Designing a minibinder against a SnoaL-like protein

The target is a SnoaL-like domain-containing protein.

Target sequence: MELKDIANTLVDACRTQGETELLANHYHPDAVSVEAADYSGMGRETTGVEGIRGKHAWWNDTFEVHGGDVQGPFLHGNDRFAVIFKIECTEKATGERMDMTEVAIYTVADGKIVREEFFGTG

Starting binder sequence: MARRKTREERIEEMLSRAVEYLKKFPIDLDEDSEENDELARALKIFLKEQGLEERYYAKWRAA

Modelled complex:
Amino acid sequence: MELKDIANTLVDACRTQGETELLANHYHPDAVSVEAADYSGMGRETTGVEGIRGKHAWWNDTFEVHGGDVQGPFLHGNDRFAVIFKIECTEKATGERMDMTEVAIYTVADGKIVREEFFGTG
Amino acid sequence: MARRKTREERIEEMLSRAVEYLKKFPIDLDEDSEENDELARALKIFLKEQGLEERYYAKWRAA
Repeated sequence: MELKDIANTLVDACRTQGETELLANHYHPDAVSVEAADYSGMGRETTGVEGIRGKHAWWNDTFEVHGGDVQGPFLHGNDRFAVIFKIECTEKATGERMDMTEVAIYTVADGKIVREEFFGTG
Repeated sequence: MARRKTREERIEEMLSRAVEYLKKFPIDLDEDSEENDELARALKIFLKEQGLEERYYAKWRAA
């Protein structure tokens, strides 16, 4: 897939809660994820799509999402794109409400996402 | 450091990481780069919405 096609697929998946198929079909098995901060206590970096799938499960168990927005994709060259995410959520254990804005930069190789890196204010 | 970071400390660290990333793969966030690079535009949108654009540029120039 060309960069634009992968980027549009990712944005569409994020808008439609299609992340399970996104990870299965469009992520490299060895993809690396780097969070904006160490939210889980296990570090900011996760290697492997199965680890990333585990982070999605952890997120869903830990937070209740109320809404959000996905802005993008924003293309760079033939191998990178950015997406701006806005997430309105509540941490289940504490009841703490949060509004988060993050920009994610994705790196693509061989038609698959190989890296995602998040930047945000927390 | 064991203590919990303040929001301001987290913002400063994020800006430093963003500068480091973009200098490694030089993507300048000035007005000309916005016209020629959609990723640069995304970062400018994010920084402007957070009120952080000038702080980012100051760190970029200092690094």

Every structure and every effect on binding described here is computed rather than measured.

Does the replacement Q50P, in the binder's third helix, strengthen its hold on the target? No, predicted binding gets much weaker. Q50 rests against the target's T121, whereas proline finds no lasting partner. The binder also shifts: its R17 leaves target residues R44 and F118, and its M14 settles against target residues T101, E102 and V103. Proline cannot donate the backbone hydrogen bond that a helix relies on, so a distorted helix is a plausible cause. The starting design remains the reference, the best design so far, on which the next step is built.

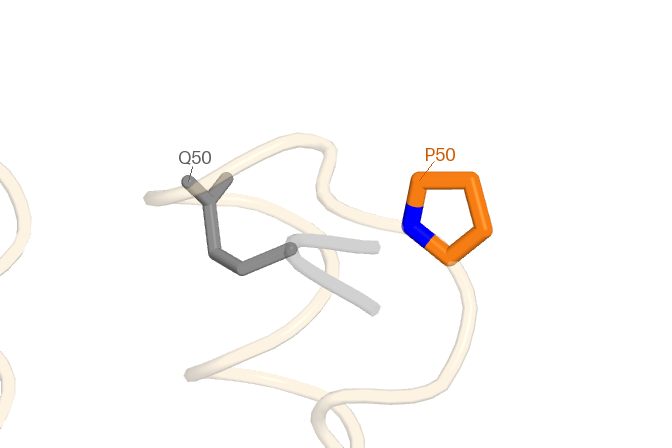
Q50P is shown with the old binder laid onto the new pose, the old side chain gray and the new one orange, with no target residue (blue in close-ups) near enough to draw. Throughout, dashed lines are the polar contacts of just the one model drawn; the text goes by what most predictions agree on, which may be fewer bonds.

Would K59A, in the fourth helix, hurt how this binder sticks to the target? No, it is predicted to help, actually. Neither lysine nor alanine makes steady contact with the target here. Elsewhere, binder residues R7 and R10 gain hydrogen bonds to the target's T121, while the binder's Q50 stops packing against it. Alanine favors helices and may steady the fold, but no direct contact explains the gain. K59A is carried into the reference.

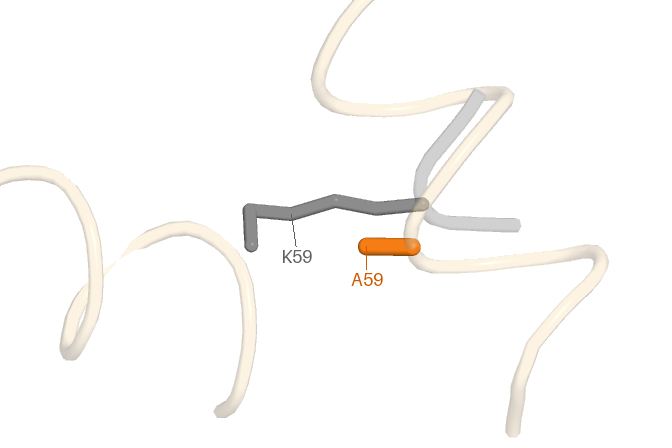
K59A is shown with no target residue near enough to draw.

Should we expect L39F, in the third helix, to leave binding intact, or change it? Change it, and much for the worse, by the prediction. Leucine nestles among the target's H76, A82 and I105. Phenylalanine touches the same residues, adds F81, and makes a backbone hydrogen bond with the target's L75. The binder's R17 gains a salt bridge to target E117, but its Y21 and A42 lose their packing against target E117 and I84, respectively. The larger, rigid ring probably fits only at its neighbors' expense. We keep leucine.

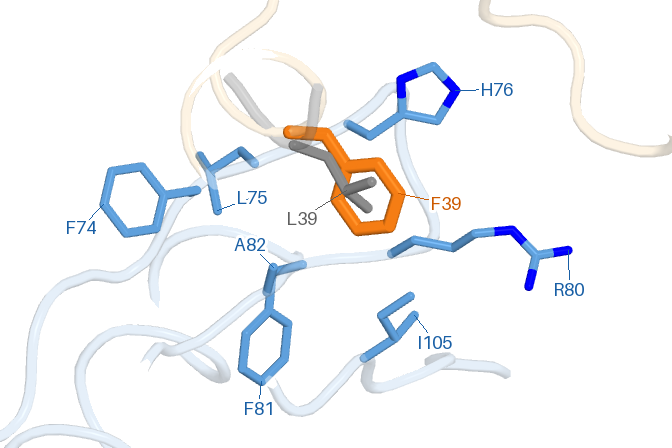
L39F is shown among target residues including L75, H76, F81, A82 and I105.

How does Q50P look for binding now that K59A is present? Poor; modelled binding deteriorates sharply. In this reference Q50 hydrogen bonds to the target's T121, and proline gives that up. The bonds from binder residues R7 and R10 to T121 vanish too, and the binder's F46 trades target E102 for F119. A large loss in both backgrounds supports the idea that this helix tolerates proline badly. The reference stands.

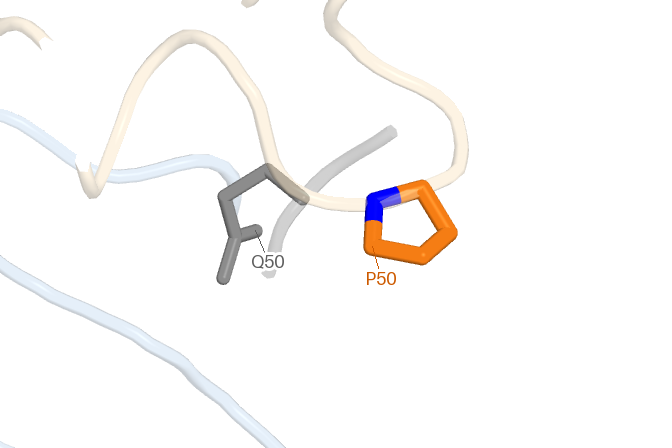
Q50P is shown with the old binder laid onto the new pose and no target residue within drawing range.

A quick check on M14Y, in the first helix: gain, loss, or wash? A large predicted loss. Methionine lies against the target's F119 and G120, and tyrosine reaches T121 as well. Yet the binder's F46 loses touch with G120, and its Q50 no longer hydrogen bonds to T121. A flexible methionine can mold itself to this end of the target chain, where a stiff aromatic ring may crowd the nearby side chains. Methionine stays.

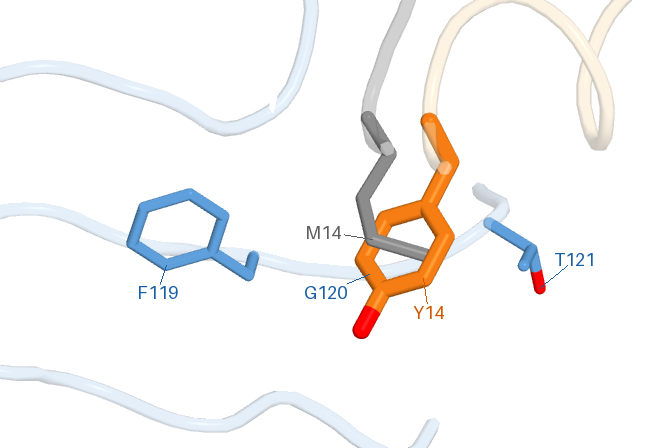
M14Y is shown beside target residues F119, G120 and T121.

Does L43M, in the third helix, strengthen the binder's grip? Yes, it strengthens computed binding. Leucine touches V103 and I105 on a target strand, while methionine touches only V103, and the binder's R7 loses its hydrogen bond to target T121. These contacts do not explain the improvement, although an unbranched hydrophobic chain may settle more comfortably between the binder's core and the target. L43M joins K59A in the reference.

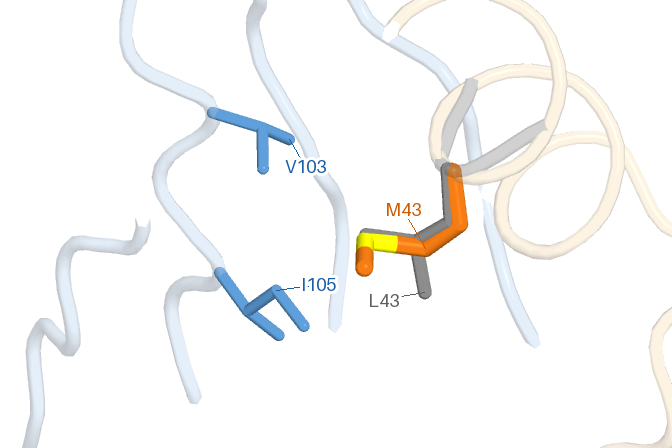
L43M is shown with target residues V103 and I105.

Would A18I, in the first helix, hurt how the binder sticks? No, the prediction is that it helps. Both alanine and isoleucine sit against the target's F119, and the larger side chain probably covers that hydrophobic ring more fully. Nearby, the binder's M14 gains contact with target T121, while its F46 parts from target G120 and its Q50 loses the hydrogen bond to T121. Those same two losses accompany M14Y, so they alone cannot decide an outcome. A18I enters the reference.

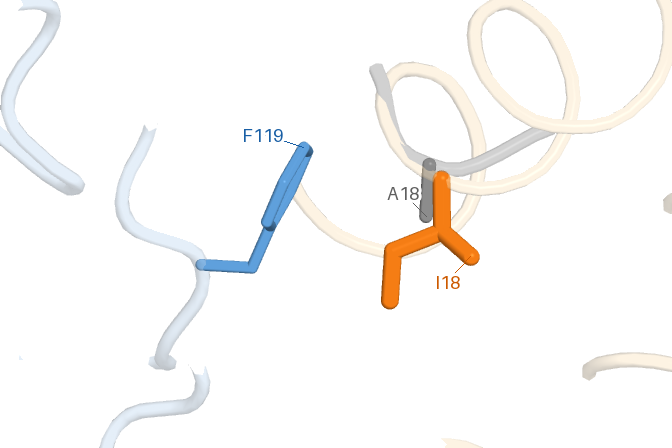
A18I is shown next to target residue F119.

Should we expect F25H, further along the first helix, to leave binding intact, or change it? Leave it about intact, according to the prediction. Phenylalanine leans on the target's R80, and histidine keeps that contact while adding a hydrogen bond to it. A new hydrogen bond need not bring a net gain, since both partners could otherwise bond to water, and that may be the case here. The reference keeps F25.

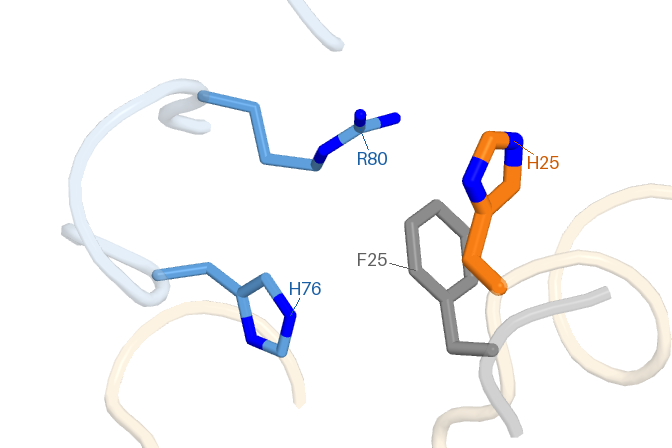
F25H is shown with target residues H76 and R80.

How does E49D, in the third helix, look for binding? Unremarkable, with predicted binding essentially unchanged. Glutamate forms a salt bridge with the target's K86, and aspartate, though one carbon shorter, still makes it. The backbone hydrogen bond between binder L39 and target L75 drops out at no evident cost. Either acid seems able to serve the lysine, and E49 is retained.

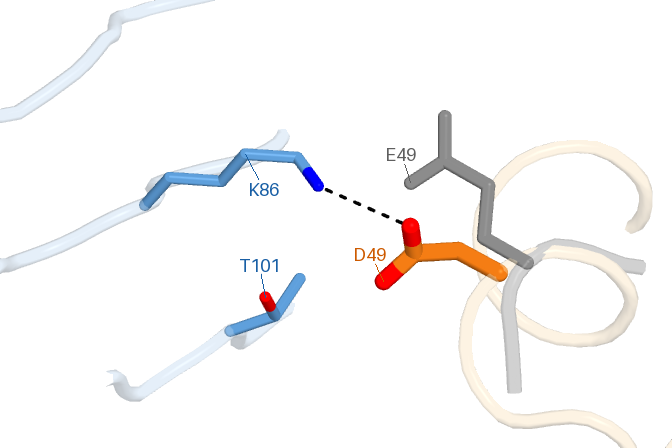
E49D is shown with target residues K86 and T101.

Now L39D, back in the early part of that helix: gain, loss, or wash? Loss, and a severe one in the prediction. In the reference, leucine fits against the target's H76, R80, A82 and I105, and its backbone bonds to that of L75. With aspartate, the binder cannot be placed reliably on the target, so there are no new contacts to interpret. The likely trouble is that a short, charged side chain is costly to strip of water and cannot replace leucine's hydrophobic packing. The replacement is dropped.

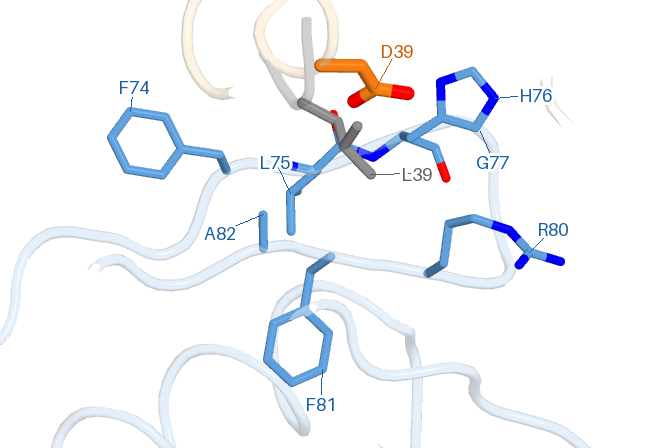
L39D is shown with the variant laid onto the earlier design's pose, near target residues including L75, H76, R80 and A82.

Does F25T strengthen how the binder holds on? No, modelled binding stays roughly where it was. Threonine touches the target's H76 in place of R80, and the binder's L39 also loses contact with R80. Taken with the histidine step, this suggests a forgiving position on the first helix that needs no aromatic ring. The reference is unchanged.

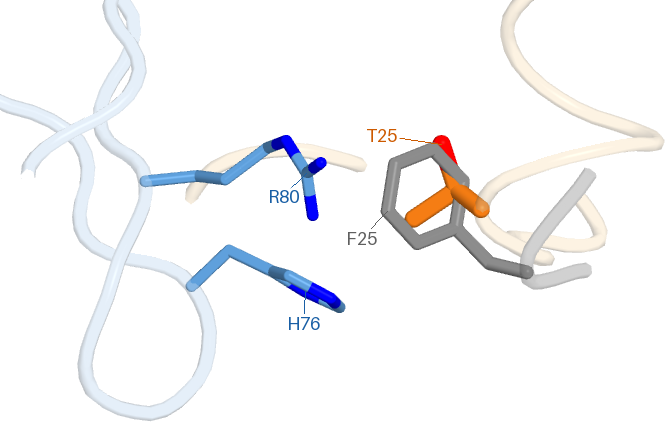
F25T is shown alongside target residues H76 and R80.

Would A42F, in the third helix, hurt the binder's attachment? Yes, it is predicted to hurt badly. Alanine and phenylalanine both meet the target's F74, but contacts fall away along the helix: binder residues L39, I45 and F46 lose target residues I105, I84 and E102, respectively. A new salt bridge from binder R17 to target E117 does not make up the difference. Alanine's small size probably lets the helix lie close to the target's strands, and a bulky ring props it away. We keep alanine.

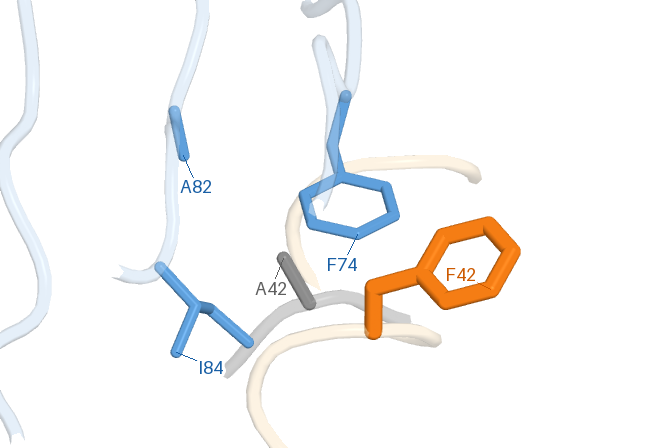
A42F is shown with target residues F74, A82 and I84.

Should we expect M43V, one position along, to leave binding intact, or change it? Leave it intact, as far as the computation can tell. In the current reference, methionine reaches both V103 and I105 of the target, while the shorter valine has no consistent partner. Those contacts therefore seem dispensable, which cautions us against crediting the earlier methionine gain to direct packing. M43 stays in the reference.

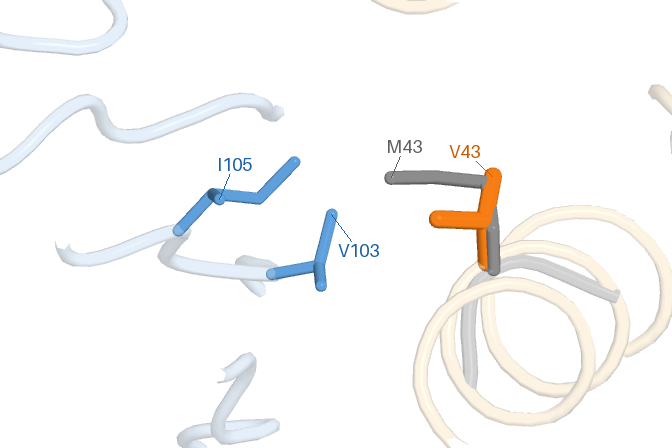
M43V is shown with target residues V103 and I105.

How does R17K, in the first helix, look for binding? Unremarkable; expected binding is about the same. Arginine lies against the target's F119 and R44, despite sharing the latter's positive charge, and hydrogen bonds to the backbone of target F118. Lysine keeps both neighbors and bonds to the backbone of target A36 instead. One long, positive side chain apparently stands in for the other, leaving any repulsion from R44 in place. R17 is retained.

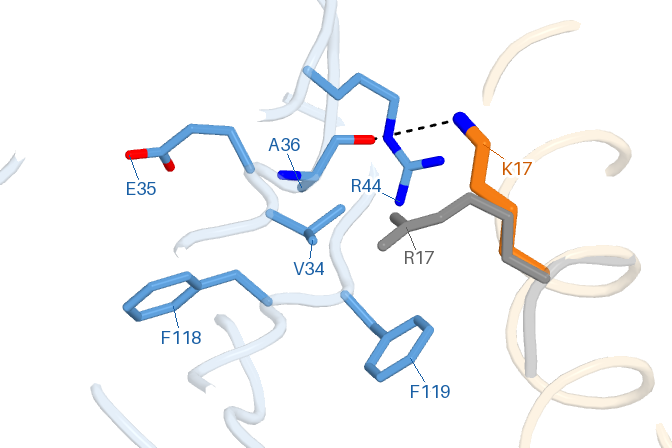
R17K is shown among target residues including A36, R44, F118 and F119.

A quick check on L39Y, in the third helix: gain, loss, or wash? A heavy computed loss. Tyrosine keeps leucine's contacts with the target's H76, A82 and I105, but loses R80 and the backbone hydrogen bond with L75. The salt bridge between binder R17 and target E117 appears again without rescuing the design. As with phenylalanine, the ring is probably the wrong size and shape for this spot. Leucine remains.

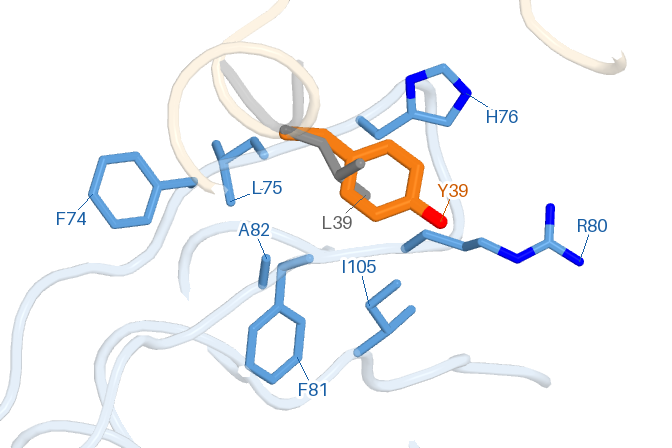
L39Y is shown among target residues including L75, H76, R80, A82 and I105.

Does E13D, in the first helix, tighten the binder's hold? No, predicted binding hardly moves. Glutamate has no stable contact with the target, and aspartate only grazes the target's R44. The charge is conserved at the fringe of the interface, which probably explains why so little happens. The replacement is not carried forward.

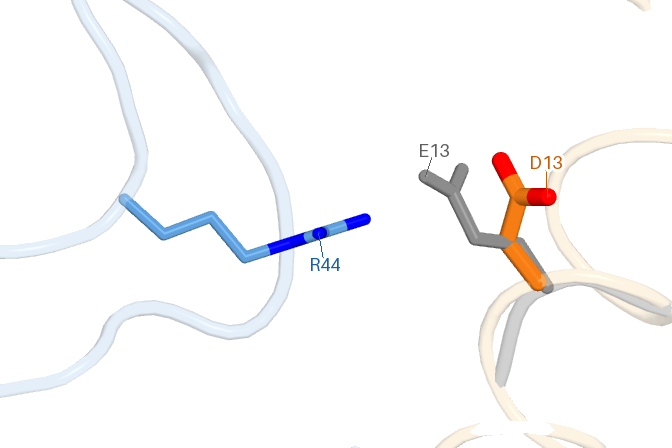
E13D is shown near target residue R44.

The best design overall therefore carries A18I, L43M and K59A. It is predicted to bind far better than the starting design, and its interface is modelled with confidence.

Final binder sequence: MARRKTREERIEEMLSRIVEYLKKFPIDLDEDSEENDELARAMKIFLKEQGLEERYYAAWRAA

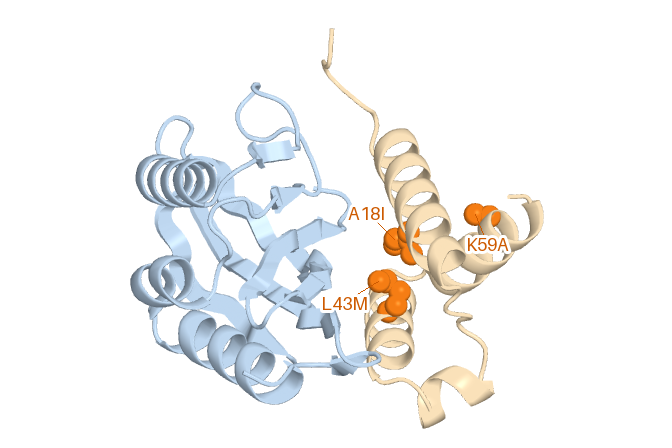
The whole final complex is shown with the target pale blue, the binder pale orange, and the side chains that differ from the start as orange spheres.

So what does this target want from a binder? The predictions favor two helices laying closely fitted, mostly hydrophobic side chains across its strands. On the binder's third helix, they favor leucine at 39, against the target's H76, R80, A82 and I105, and a small alanine at 42, against its F74. Methionine at 43 improves on leucine, though valine does about as well in a later reference. Binder residues I45 and F46 extend this surface, while D37 and E38 hydrogen bond to the target's H76 and L75, but no step tests those four. On the first helix, the predictions favor flexible methionine at 14 and isoleucine over alanine at 18, both against the target's F119. Away from the interface, they prefer alanine to lysine at 59.

Other binder positions allow a choice: arginine or lysine at 17, either acid at 13 and at 49 (which pairs with the target's K86), and phenylalanine, histidine or threonine at 25. The predictions argue against proline at 50, aspartate at 39, and the aromatic rings tried at 14, 39 and 42, even where a ring reaches more of the target.